How does a small helical protein grip a surface where greasy side chains sit among charges and amides? It has to cover the nonpolar groups while leaving each polar one a partner, or access to water. The surface here belongs to a putative pre-16S rRNA nuclease from a Bacteroidota bacterium. Every structure and binding outcome below comes from computation, not experiment.

Target sequence: MGRVLALDYGKKRVGVAVSDPLQMIAQQLATLSPTEVWYFLDDYFAREEVDLVLIGYPVQTNGKGGSEALRYINPFIEKFLKRYPHIPLRQVDERFTSKIAQRLLIEGGFSRTQRQDKGRIDRLSAAIILQEYLNAKKS

The starting minibinder, our first baseline: MTNTERLVRMLEENPEEFERRFPDPDTYLVVIYSVAKYIATTPSSEERRKGRRVYRRLMRRLRRRLA

The predicted pose of the binder on its target:
Amino acid sequence: MGRVLALDYGKKRVGVAVSDPLQMIAQQLATLSPTEVWYFLDDYFAREEVDLVLIGYPVQTNGKGGSEALRYINPFIEKFLKRYPHIPLRQVDERFTSKIAQRLLIEGGFSRTQRQDKGRIDRLSAAIILQEYLNAKKS
Amino acid sequence: MTNTERLVRMLEENPEEFERRFPDPDTYLVVIYSVAKYIATTPSSEERRKGRRVYRRLMRRLRRRLA
């Protein structure tokens, strides 16, 4: 059984989380630039068995697709599928993950400075995406 | 059994094993999130009580690690 990896893909930053090999718990891994993510994925897939990649995908409340974010997420998806044809990529709803991340940091007692670290928010958002997927699985 | 049910059981029965395997405090946040959601959604009073015990333990541990 391999790991599941999740991306919170943004214009400037990509939050990365990965599961343990038993697919129980999401662990925050990195915050990368969009350019850096390709080097990271090449290296990571060479070293670790990954069964699935999740990518946060904005779902518009007023209709199908069409947010500004799709202009940079869709090209990434296209390139990913060409570059890694044997690794599944699955789009998941991420509409509220940043808000959930902020609430968790407040409840956990993180300082205002820690909560304003955008890289931390991005990594935690990726971990929330991943953990929700892991929690929906039955064993 | 769902993954969340496994997590709650593991955390109640063997919290030291969890802490040994996942020492990073940032990992606690997604587990806390999972347990809170479980408390809110489970129909079982016994599972809610179990979940609340686990939640309080995780929060105390996290806050100590941040202090």
């Amino acid at each position: 059984m391999g790991r599941v990896l999740a991306l919170d893909y943004g214009k400037k930053r990509v939050g990365v989380a990965v599961s343990d090999p038993l697919q129980m718990i999401a662990q925050q891994l990195a915050t990368l630039s969009p350019t850096e993510v390709w080097y990271f994925l090449d290296d990571y897939f060479a070293r670790e068995e990954v069964d699935l990649v999740l990518i946060g995908y904005p779902v518009q409340t007023n209709g199908k697709g069409g947010s500004e974010a799709l202009r940079y997420i869709n090209p990434f998806i296209e390139k990913f599928l060409k570059r890694y044809p044997h690794i599944p990529l699955r789009q998941v709803d991420e509409r509220f993950t940043s808000k959930i991340a902020q609430r968790l940091l407040i409840e956990g007692g993180f300082s205002r400075t820690q909560r304003q670290d955008k890289g931390r928010i991005d990594r935690l958002s990726a971990a929330i995406i991943l953990q929700e997927y892991l929690n929906a699985k039955k064993s | 059994m769902t993954n969340t049910e496994r997590l709650v059981r593991m955390l109640e029965e063997n919290p030291e094993e969890f802490e040994r395997r996942f020492p990073d405090p940032d990992t606690y946040l997604v587990v806390i999130y999972s347990v809170a959601k479980y408390i809110a959604t489970t129909p079982s009073s016994e599972e809610r009580r179990k979940g609340r015990r686990v939640y309080r333990r995780l929060m105390r541990r996290l806050r100590r690690r941040l202090a």

Each design mutates the baseline. Residues are the binder's unless marked as the target's.

Design 1 combines L7F, F18L, R21N and S34I. L7 and F18 flank target I25, R21 grazes target L22, and S34 hydrogen-bonds to target N135. Where these mutations are made, predicted affinity falls steeply. F7 still meets target I25, but L18 lets go, and I34 trades the hydrogen bond for contact with target Q131. Either loss could matter.

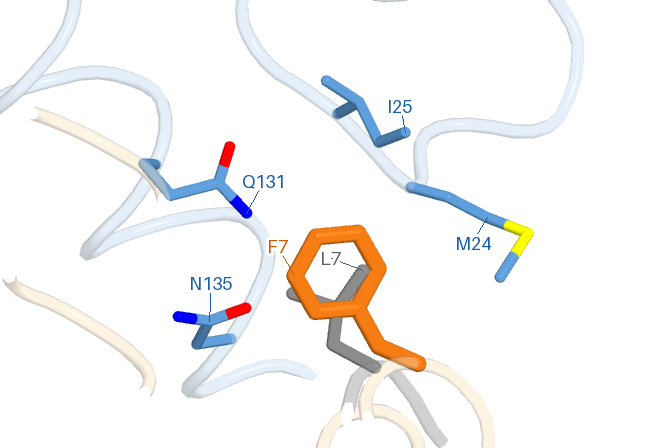
L7F near target M24 and I25, with the old side chain gray, the new one orange and target residues blue. In every panel, a dashed line is a polar contact in that particular model; some don't hold up in repeat predictions, and the text doesn't count them.

Design 2 pairs D26E and Y33R in helix 3. D26 forms a salt bridge with target R120; Y33 lies against target I100, L104 and I128 and hydrogen-bonds to target E132. Introduced together, they leave modelled affinity about the same. E26 keeps its bridge, while R33 gives up target I128 and pairs with target E132, perhaps an even trade. The baseline stays.

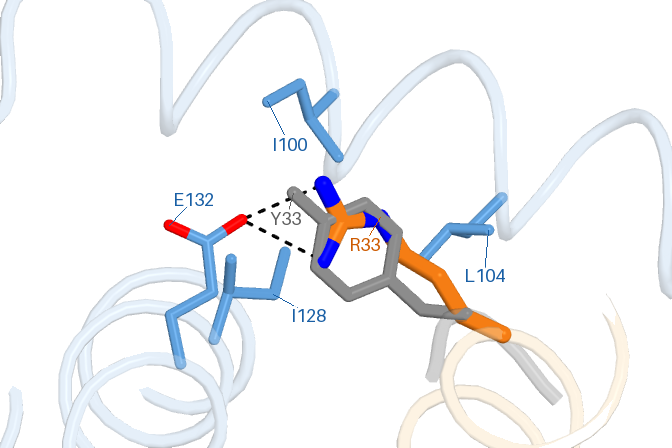
Y33R with target I100, L104, I128 and E132.

Design 3 carries T2Y, T4S, R6T and L62Y. T2 has no steady partner, T4 hydrogen-bonds to target N135, R6 brushes target S139, and L62 rests on target G108 and F110. These mutations are expected to weaken the complex greatly. Y2 and T6 find contacts, but Y62 leaves target F110 and N3 loses its hydrogen bonds, which may outweigh them.

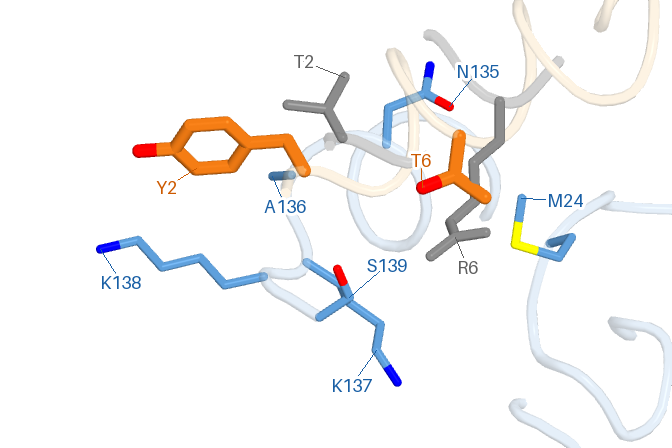
T2Y and R6T with target M24, N135 and K138.

Design 4 tries R21V, F22L, L29V and Y55V. R21 and Y55 are peripheral, F22 covers target I25 and Q27, and L29 sits against target L104, F110 and L124. Adding these mutations should make binding weaker. V29 keeps those partners but may fill the space less well, and L22 misses target Q27.

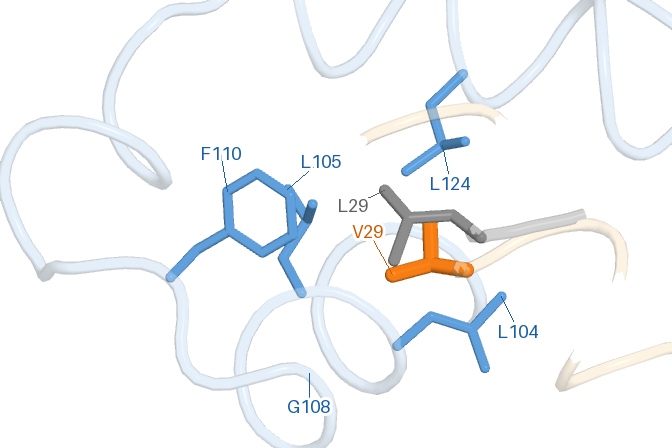
L29V with target L104, F110 and L124.

In design 5, F22I and Y33T replace the rings over target I25 and target I100, respectively. With both in place, the binder is predicted to fall far short of the baseline. I22 scarcely reaches target I25, and T33 retains only target L104. Both side chains are probably too short.

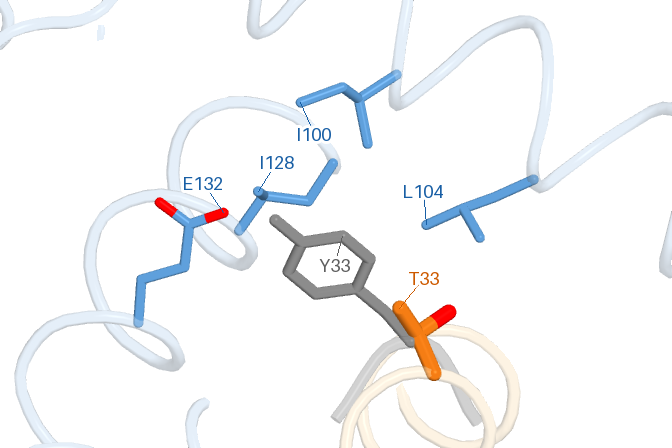
Y33T with target I100, L104 and E132.

Design 6 brings M1W, L29M, S34A and L66W. M1 skims the target's C-terminus, L29 and L66 touch target F110, and S34 bonds to target N135. The computed direction for binding is sharply downward. W1 and M29 add contacts, but W66 finds no steady partner and A34 lacks the hydroxyl for its bond. Larger side chains need not grip better.

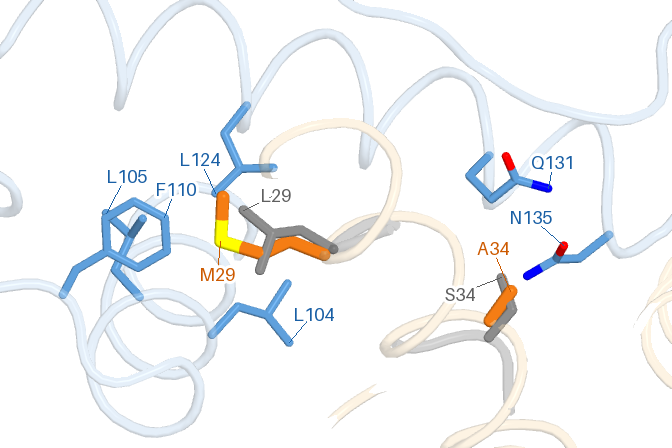
L29M and S34A with target L104, F110, Q131 and N135.

Design 7 applies V31K, at a contact with target I25, and L66A, at one with target F110. Where both are made, predicted affinity drops. K31 still touches target I25, though it brings a charge near that nonpolar residue, and A66 seems too small to reach the target's ring.

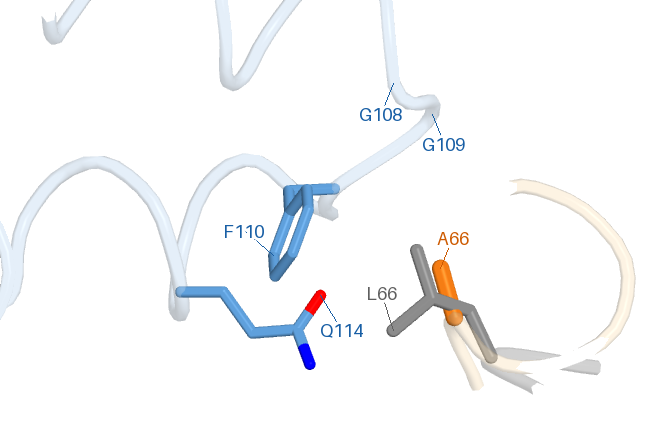
L66A with target G108, G109 and F110.

Design 8 joins F22S and K37L, altering the ring on target I25 and Q27 and a salt bridge to target E132. Introduced into the binder, the pair compromises modelled affinity. Neither new residue holds a steady contact, so lost packing and lost charge pairing are both plausible causes.

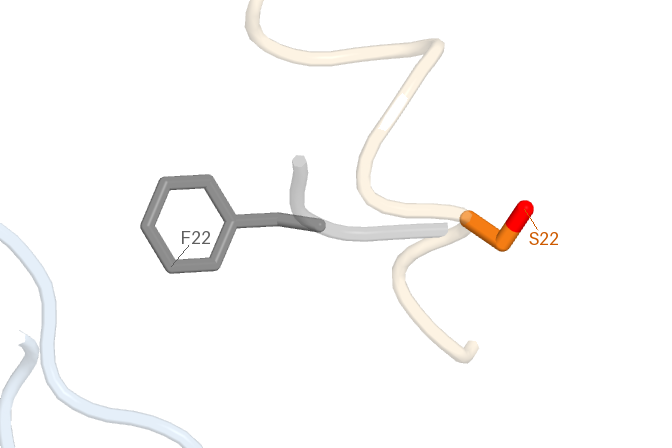
F22S, with the old binder laid onto the new pose.

Design 9 combines F22L with D26G. F22 spans target I25 and Q27, while D26 engages target Q28 and R120. These mutations are expected to weaken the complex. L22 keeps only target I25, and G26 cannot form the salt bridge. Glycine may also loosen helix 3.

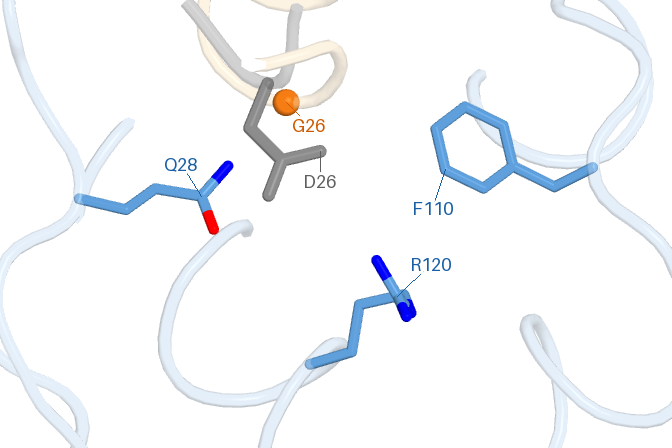
D26G with target Q28, F110 and R120.

Design 10 makes F18Y, F22I, Y33F and R63Y. Both phenylalanines touch target I25, Y33 bonds to target E132, and R63 to the backbone of target E107. Adding all four should make binding much weaker. Y63 preserves its bond, but F33 has no hydroxyl to offer, and Y18 and I22 largely abandon target I25, likely exposing it.

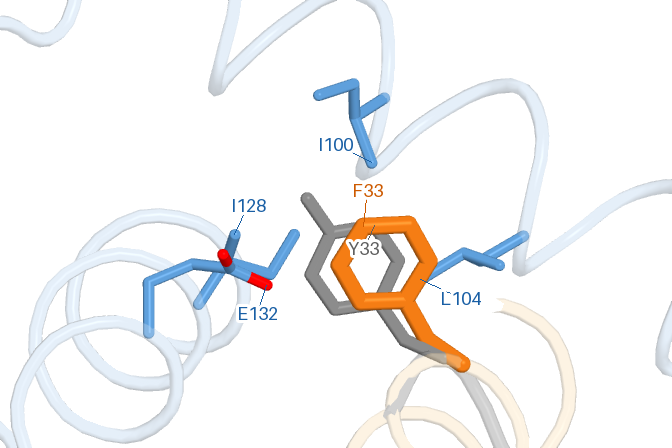
Y33F with target I100, L104 and E132.

Design 11 tests N3D and L62K. N3 hydrogen-bonds to target N135 and the backbone of target M24; L62 leans on target G108 and F110. With these in place, the binder is predicted to trail the baseline badly. D3 turns to target K137 and S139, and K62 loses target F110. An aspartate cannot donate hydrogen bonds as asparagine does, and its new salt bridge apparently cannot offset the losses.

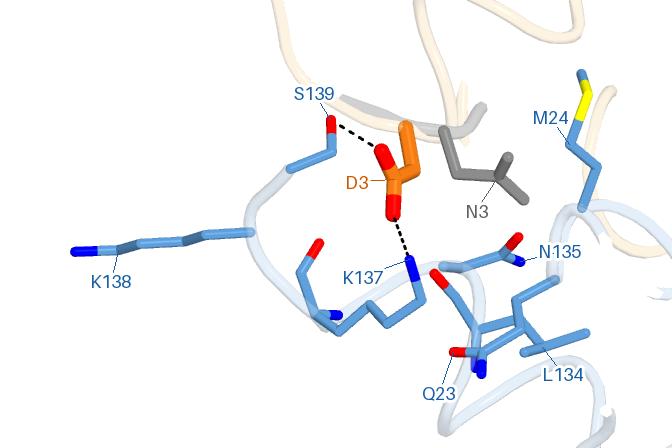
N3D with target M24, N135, K137 and S139.

Design 12 couples F22M and S34A, at contacts with target I25 and Q27 and with target N135, respectively. Here the computed trend in binding is steeply downward. M22 reaches only target I25, and A34 touches target Q131 instead of bonding. Even modest substitutions may remove the shape or polar group a site needs.

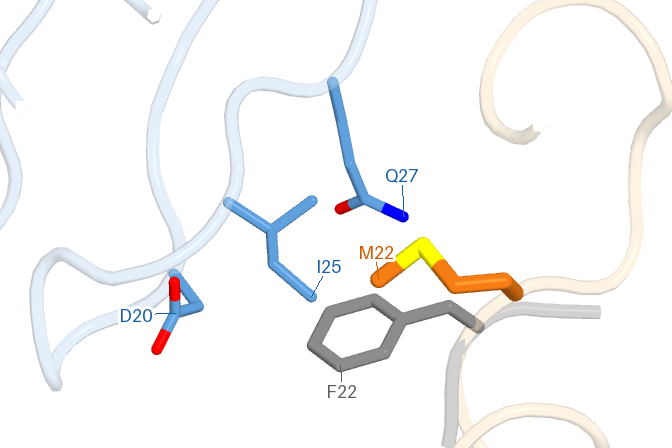
F22M with target D20, I25 and Q27.

Design 13 introduces M1F, T2R, N3Q and F22T. The first two positions contribute little contact, N3 nestles against target M24, L134 and N135, and F22 covers target I25 and Q27. Where these are made, predicted affinity plunges. F1 and R2 have no steady partners, while Q3 and T22 merely graze the target. Glutamine keeps the amide, but its extra length probably misplaces it.

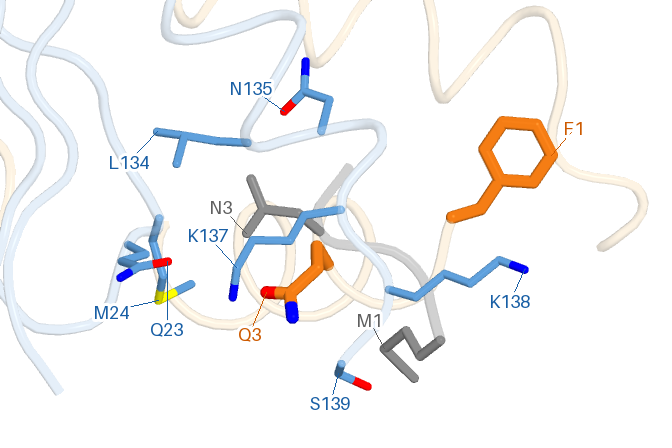
N3Q and M1F with target M24, L134 and N135.

Design 14 pairs L7I, at a contact with target I25, and Y33R, replacing the ring beside target I100, L104, I128 and E132. Introduced together, they improve modelled affinity, and both enter the baseline. I7 touches target M24 as well as I25. R33 lays its carbon chain on target I100 and L104 and forms a salt bridge with target E132. Y33R brought no gain alongside D26E, which hints that I7 helps, though neither mutation is tested alone.

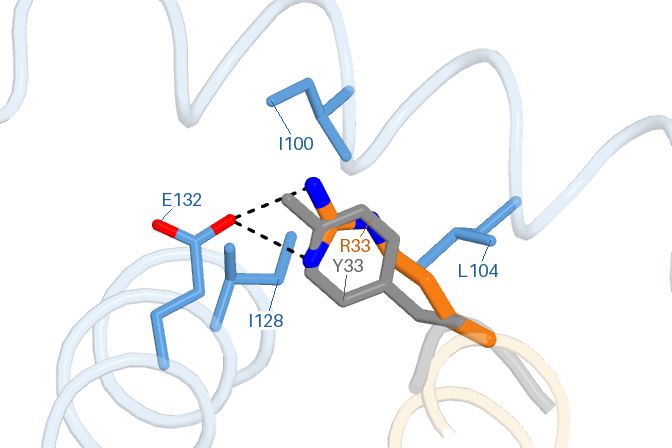
Y33R with target I100, L104, I128 and E132.

Design 15 adds T4V, R9Q, R21L and T27D. In the new baseline, T4 only brushes target N135, R9 has no steady partner, R21 pairs with target D20, and T27 skims target I25 through Q27. The set is expected to strengthen the complex, and all four carry forward. V4 settles against target N135, while D27 touches target Q27 and hydrogen-bonds to the backbone of target Q28. These contacts may outweigh the bridge that L21 gives up; Q9 has no contact that would explain a gain.

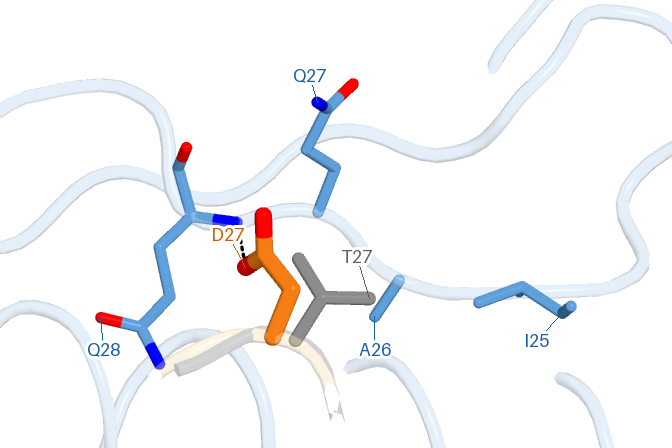
T27D with target I25, A26, Q27 and Q28.

Design 16 tries I7F and L29Y. I7 touches target M24 and I25, and L29 now meets target L104, L105, F110 and L124. Adding the two rings should make binding far weaker. F7 loses target M24. Y29 keeps its partners and adds target G108, but D26 and L62 come away from target F110, suggesting crowding.

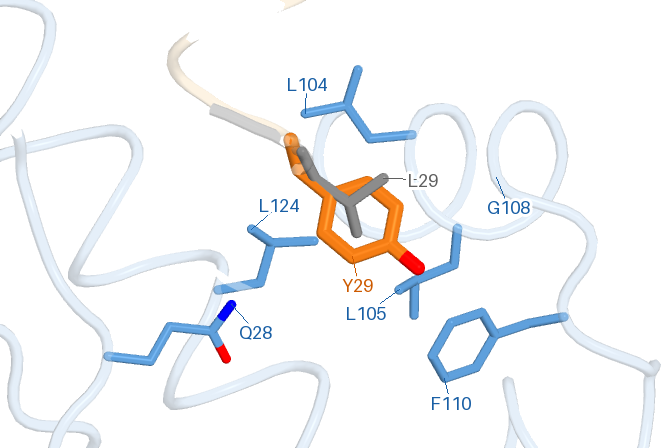
L29Y with target L104, L105, F110 and L124.

The best is therefore design 15, carrying T4V, L7I, R9Q, R21L, T27D and Y33R. Its interface is modelled confidently, and it is predicted to bind far better than the start.

Final sequence: MTNVERIVQMLEENPEEFERLFPDPDDYLVVIRSVAKYIATTPSSEERRKGRRVYRRLMRRLRRRLA

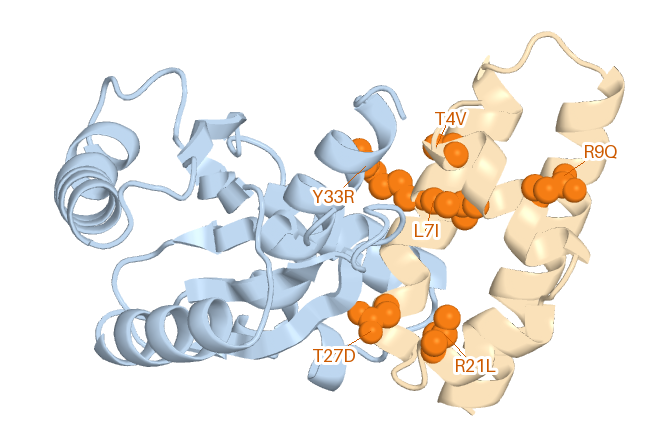
The final complex, with the target pale blue, the binder pale orange and side chains that differ from the start as orange spheres.

What does this target want? Since mutations come in groups, each preference is an inference. The predictions favor close nonpolar cover in two places: I7, F18 and F22 around target I25, and L29, L62 and L66 around target F110. Between them, V30 rests on target A127 and I128.

Around that packing, they favor well-placed polar partners: the N3 amide for target M24 and N135, the S34 hydroxyl for target N135, an acid at 26 for target R120, and D27 for the backbone of target Q28. Position 33 suits a long side chain, arginine or tyrosine, that covers target I100 and L104 and still bonds to target E132.

The predictions argue against replacing F22, N3 or S34, putting phenylalanine at 7, or exchanging the leucines around target F110. Every design that does so fares worse, even when it gains contacts elsewhere.